Sequential edits to a minibinder against ribosomal-protein-alanine N-acetyltransferase

The target is ribosomal-protein-alanine N-acetyltransferase from Bacteroidota.

Target sequence: MKREIPSIQTERLLLREVVGADIQNIYAGLSNPLVTEFYGVSYDSLEATKEQMAWYENAQQVWWAICSADGETFLGAGGLNDLSLTNKKAEIGLWLLPDFWGQGIMTTVMPLICSYGFDELGLHRIEGFVDSANQNCRKAMAKLDFEHEGTMKDCEIKNGRYISVDIYAKLSNATDVRMATALV

Starting binder sequence: GELTEEENAVLAVKNVGLAEAAEAEGDDELGHKYMQQTVATLDKMDPENPTAIAVKERLNEVLSKLNRFYMQ

Backbone model:
């Protein structure tokens, strides 16, 4: 059964559920080579992007459209995926349209998503996978207090080249028993 | 011409199976291609068709495994 995804409102940003009408903005982002260079999927048509829209509808994904505070400008998307309530873990992911890079949006949004995962979903582990060549994202993960757990060397082939992937994780504090969960 | 509901059902099962096989082999590009064909075939079917429901469940499982997200 699909989980209801509540909006998260801040002074600068609105995180709202991804909806079907977002397909144009999602295609614009995931067809842009600057966005897809270090991202796991890309789409070369609006029709192909329907696969991504189906992915967002999966109950194992808790993803938001990241918008300006008034909801009028789409900035990117981010969330938790591969949700395992059994193992109390999920993967975190995020991408922004290039016009909105360098504005502190990732460092604002990532803690909000992590807090939702830890506090509302009762997760213990939130993990991130980062292309080892993506130095800016690696710096951001360190700044966000994710622990670097290791590097999977040459673990994938992308565009005819081997790539390495860094593994980051953030654990809920083992002493943080405030995590009342709705895991039932 | 157009495929019948039964012909689409056979095709949907075939496509999701091919996507599952591609995911198991680590062939993400091929996996996404068959997932896109699966979505397109399901769009042509009655959503209450028991085969469409079963294929959608398999689709959801494969989609969860295919999409590795790096942050950008």
């Amino acid at each position: 059964m699909k989980r209801e995804i509540p909006s998260i409102q801040t002074e600068r940003l609105l995180l709202r559920e991804v909806v079907g009408a977002d397909i144009q903005n999602i295609y614009a982002g995931l067809s842009n080579p600057l966005v897809t260079e270090f991202y796991g999927v890309s789409y070369d048509s609006l029709e192909a992007t329907k696969e991504q829209m189906a992915w967002y509808e999966n109950a194992q994904q808790v993803w938001w459209a990241i918008c300006s505070a008034d909801g009028e400008t789409f900035l990117g998307a981010g969330g938790l995926n591969d949700l395992s309530l059994t193992n109390k873990k999920a993967e975190i992911g995020l991408w922004l349209l290039p016009d909105f890079w360098g504005q502190g949006i990732m460092t604002t949004v990532m803690p909000l998503i992590c807090s939702y995962g830890f506090d509302e979903l009762g997760l213990h582990r939130i993990e991130g996978f980062v292309d080892s060549a993506n130095q800016n994202c690696r710096k951001a993960m360190a700044k966000l207090d994710f622990e670097h757990e290791g590097t999977m060397k040459d673990c994938e082939i992308k565009n005819g080249r081997y790539i390495s992937v860094d593994i980051y994780a953030k654990l809920s504090n083992a002493t943080d028993v405030r995590m009342a969960t709705a895991l039932v | 011409g157009e495929l019948t509901e039964e012909e689409n059902a056979v095709l949907a099962v075939k496509n999701v199976g091919l996507a599952e096989a591609a995911e198991a082999e680590g062939d993400d590009e091929l996996g996404h291609k068959y997932m896109q064909q699966t979505v397109a075939t399901l769009d042509k079917m009655d959503p209450e068709n028991p085969t469409a429901i079963a294929v959608k469940e398999r689709l959801n499982e494969v989609l969860s495994k295919l999409n590795r997200f790096y942050m950008q």

Nothing here was assayed; all structures and effects on binding are a model's predictions.

Step 1. N67F, in the binder's C-terminal loop, is predicted to be neutral. The asparagine rests against target W55, and the phenylalanine keeps that contact while reaching target V41 and E51. The wider contact brings no clear advantage, so the starting design remains the running best.

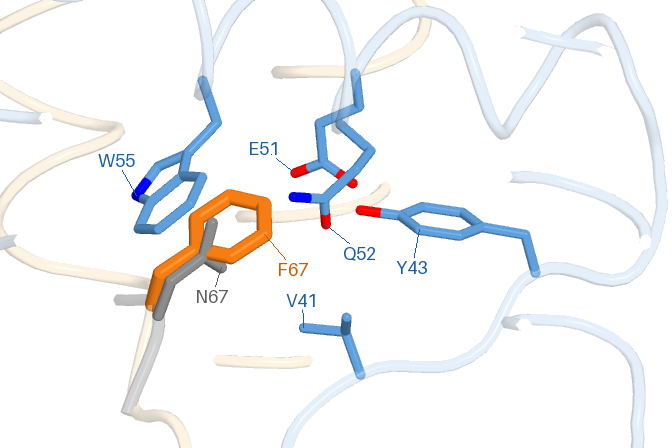
N67F, with the old side chain in gray, the new one in orange, and target V41, Y43, E51, Q52 and W55 in blue. Dashes in these pictures mark polar contacts in a single prediction; some don't hold up in repeat predictions, and the text doesn't count them.

Step 2. M35S, in binder helix 2, is predicted to bind better and becomes the running best. Both side chains touch target E51, and binder Q36 loses its hydrogen bond to that residue. A small polar group may suit the neighboring carboxylate better than methionine does, but the contacts do not explain the gain.

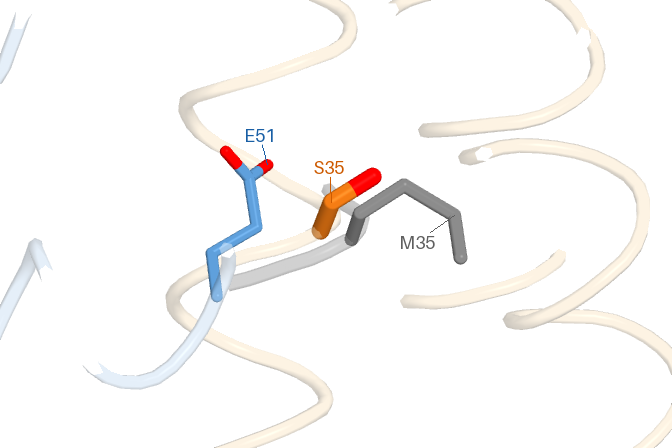
M35S beside target E51.

Step 3. F69A/M71I, in the terminal loop, has a large positive predicted effect and is carried forward. Alanine retains the phenylalanine's contacts with target Y39 and W55 and adds W63. Isoleucine stays among target I92, M110, V130 and C137, exchanging G93 and L94 for M106, G128 and M141. Between the edits, binder Y70 gains a backbone hydrogen bond to target L94. Less bulk at 69 and a branched side chain at 71 may seat the loop better in this hydrophobic pocket, although their contributions cannot be separated.

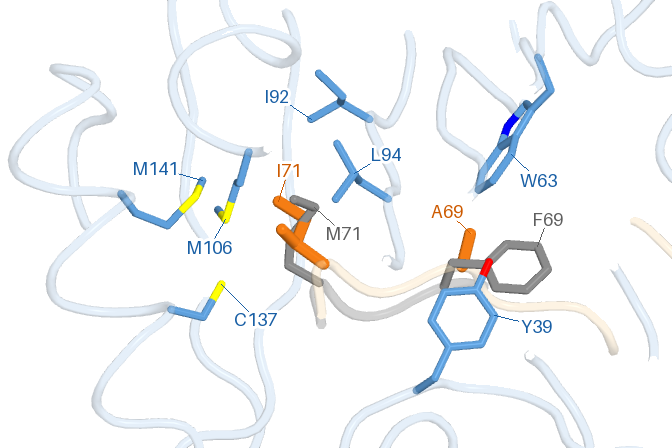
F69A/M71I with target Y39, W63, I92, L94, M106, C137 and M141.

Step 4. L63Y, in binder helix 3, is predicted to be strongly deleterious and is dropped. The leucine lies against E51, A54 and W55 on a target helix, whereas the variant cannot be placed reliably on the target. A bulky phenol may fit this spot poorly.

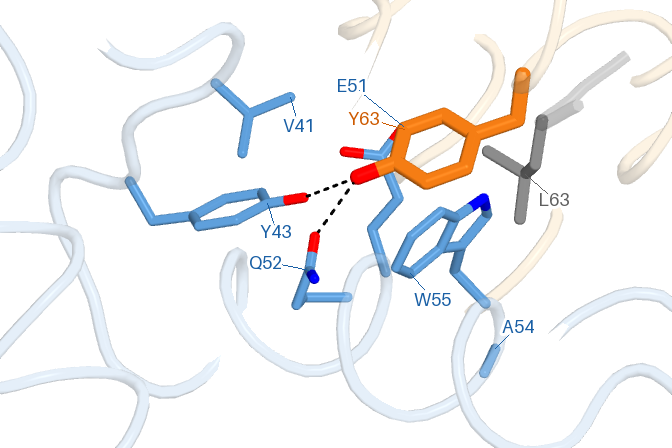
L63Y near target E51, Q52, A54 and W55.

Step 5. H32W/L63K underperforms in silico by a wide margin, leaving the running best unchanged. The edits remove a helix 2 histidine that hydrogen-bonds to target E51 and put a charge where leucine meets target W55. Either could be costly, but the model finds no dependable binding arrangement from which to judge.

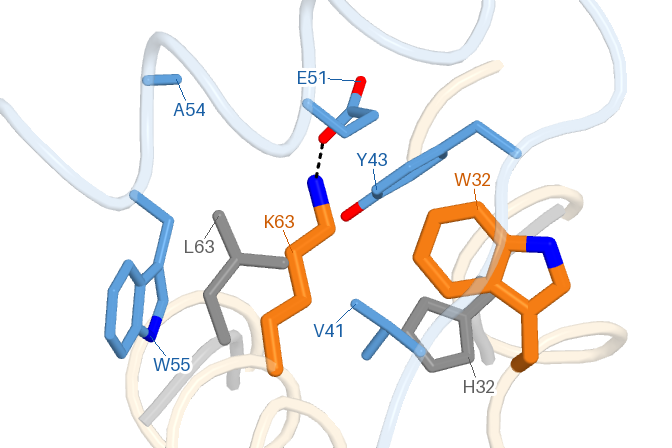
H32W/L63K with target V41, Y43, E51, A54 and W55.

Step 6. R68K, in the terminal loop, is predicted to stabilize the complex and is kept. Arginine forms a salt bridge with target E91 and touches F129. Lysine pairs instead with target E156 and lies against G40, with which it shares a backbone hydrogen bond. Since the charge is conserved, the benefit plausibly comes from the change of partner and the added backbone anchoring.

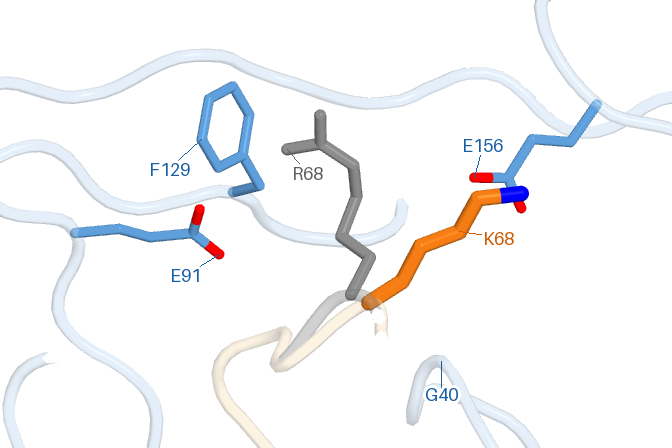
R68K among target G40, E91, F129 and E156.

Step 7. With N67W/Q72I, the design is predicted to bind worse, and neither edit is retained. Tryptophan adds contacts with target V41 and E51 but gives up the asparagine's hydrogen bond to Q52. At the binder's last position, isoleucine keeps the glutamine's nonpolar contacts but lacks its hydrogen bonds to target N134 and the L34 backbone. Binder K68 also loses its hold on target G40. The lost polar interactions may together outweigh the added hydrophobic surface.

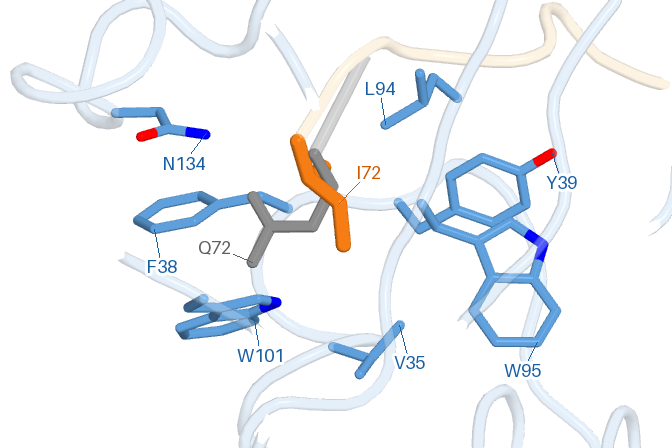
Q72I with target V35, F38, Y39, L94, W95 and N134.

Step 8. The predicted effect of A69L is strongly negative, so alanine stays. Its methyl group sits against target W55 and W63, while leucine touches Y39, V41 and W55 and leaves W63. Nearby, binder N67 loses contact with target Q52 and W55, which suggests that the larger side chain displaces the loop.

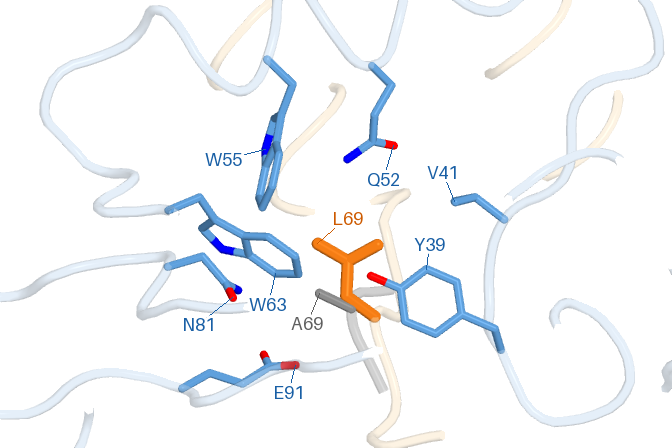
A69L amid target Y39, V41, Q52, W55 and W63.

Step 9. L63F is predicted to destabilize the complex greatly and is discarded. Phenylalanine preserves the leucine's contacts with target E51 and W55 and adds A54. Binder S35 and Q36 gain hydrogen bonds to target E51, but binder K56 loses its salt bridge to target E57, and binder N67 its hydrogen bond to target Q52. Together with step 4, this suggests that an aromatic ring here disturbs the seating of helix 3.

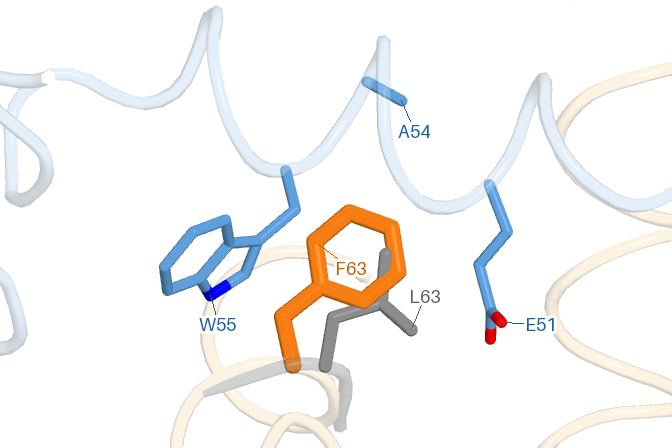
L63F against target E51, A54 and W55.

Step 10. K68R/Q72H performs about as well as the running best in silico and is not adopted. Arginine now keeps the lysine's links to target G40 and E156. Histidine reproduces the glutamine's hydrogen bonds, while trading target Y39 and W95 for W101. The conserved polar contacts may account for the tie, though opposing effects could also cancel.

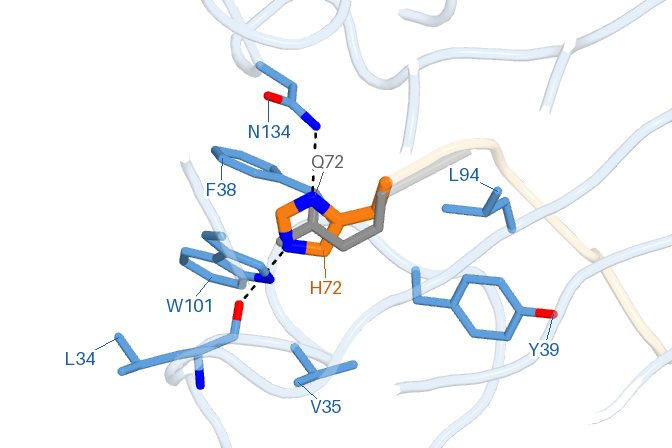
Q72H with target L34, V35, F38, Y39, L94, W101 and N134.

Step 11. The H32Y variant is predicted to bind far worse, and the running best stands. Histidine touches and hydrogen-bonds to target E51; with tyrosine, no trustworthy model of the complex emerges. A larger ring may be unable to preserve that geometry, which would also fit step 5.

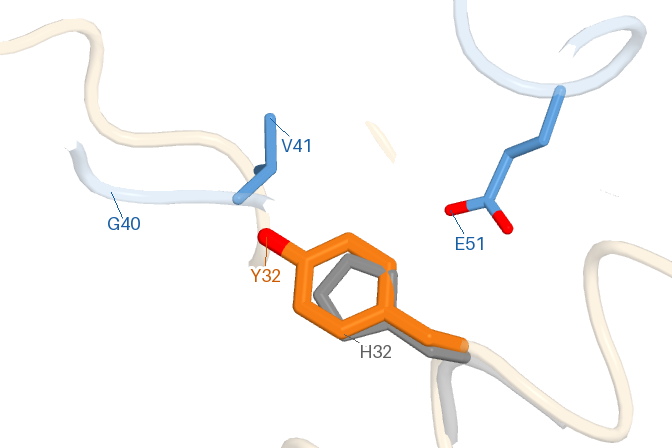
H32Y near target G40, V41 and E51.

Step 12. Y70E, in the terminal loop, has a large negative predicted effect and is rejected. Tyrosine spans target Y39, G40, F129 and V165 and hydrogen-bonds to E156. Glutamate still reaches Y39 and F129 but brings a negative charge close to E156, and binder K68 detaches from target G40. Repulsion and the loss of aromatic packing probably both contribute.

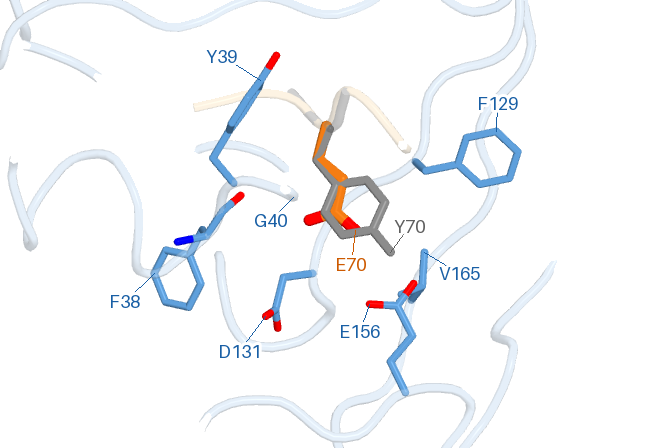
Y70E among target Y39, G40, F129, D131, E156 and V165.

Step 13. V39R/K68Y severely underperforms in silico and is set aside. In the running best, the helix 2 valine touches target K50 and the loop lysine pairs with target E156. The variant's position on the target is too uncertain to assign contacts. A positive charge near K50, the missing salt bridge, or both could be responsible.

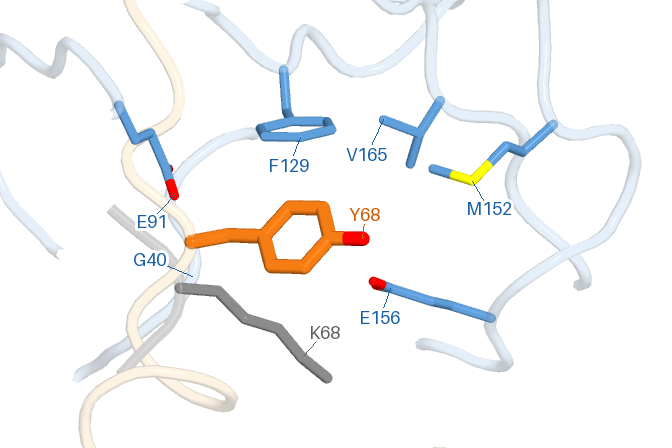
K68Y with target G40, E91, F129, M152, E156 and V165.

Step 14. Q36N/S64K is predicted to be deleterious and is not carried forward. On helix 2, the shorter amide retains target A48 but no longer reaches E51. On helix 3, serine only grazes target W55, Q60 and D82, while lysine rests on Q60 without forming a salt bridge. The reduced reach at 36 may matter, but neither edit is tested alone.

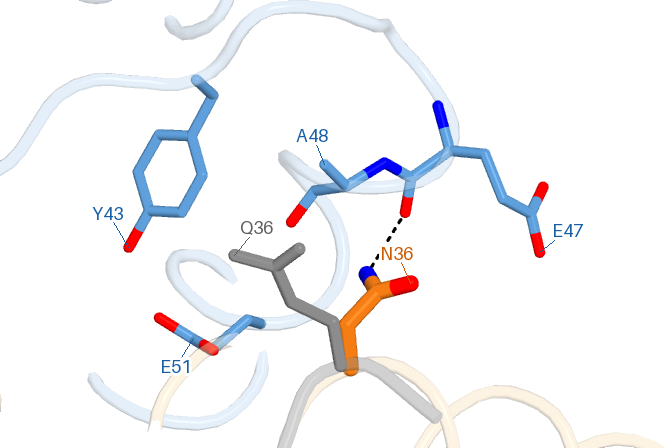
Q36N beside target Y43, E47, A48 and E51.

Step 15. D43E/Q72A is predicted to be beneficial and gives the new running best. On helix 2, glutamate keeps the aspartate's salt bridge to target K50 and also lies against that side chain, while remaining near the like-charged E47. Alanine sheds the glutamine's side-chain hydrogen bonds and its contacts with target V35 and W95, but retains F38, Y39 and the backbone hydrogen bond to L94. The glutamine side chain thus appears dispensable here, although the gain cannot be assigned to either edit.

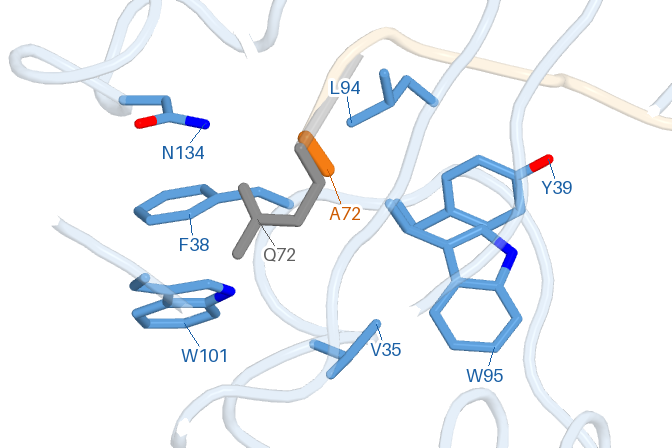
Q72A with target V35, F38, Y39, L94, W95 and N134.

The best design overall carries M35S/D43E/R68K/F69A/M71I/Q72A and is predicted to bind far better than the start.

Final binder sequence: GELTEEENAVLAVKNVGLAEAAEAEGDDELGHKYSQQTVATLEKMDPENPTAIAVKERLNEVLSKLNKAYIA

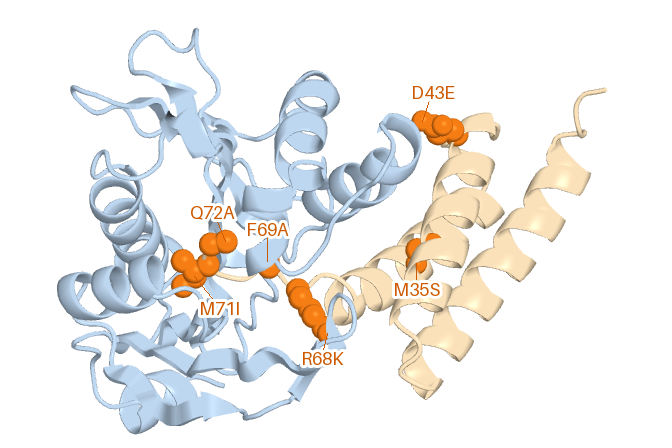
The final complex, with the target in pale blue, the binder in pale orange, and side chains that differ from the start as orange spheres.

Against this target, the predictions favor a closely fitted terminal loop, held by backbone hydrogen bonds to target G40, L94 and F129. Its preferred side chains are lysine at 68 for target E156, alanine at 69 against W55 and W63, tyrosine at 70 beside Y39 and F129, and a hydrophobic residue such as isoleucine at 71 in the pocket around I92, M110 and V130. Position 72 can be small, and an aromatic ring at 67 offers no evident gain.

On the binder's helices, the predictions favor histidine at 32, serine at 35 and probably glutamine at 36 around target E51, with leucine at 63 against W55. Valine at 39 and glutamate at 43 meet target K50, though their support comes only from paired edits. The changes to avoid, on these predictions, are aromatic residues at 63, larger rings at 32, a bulky residue such as leucine at 69, and a negative charge at 70.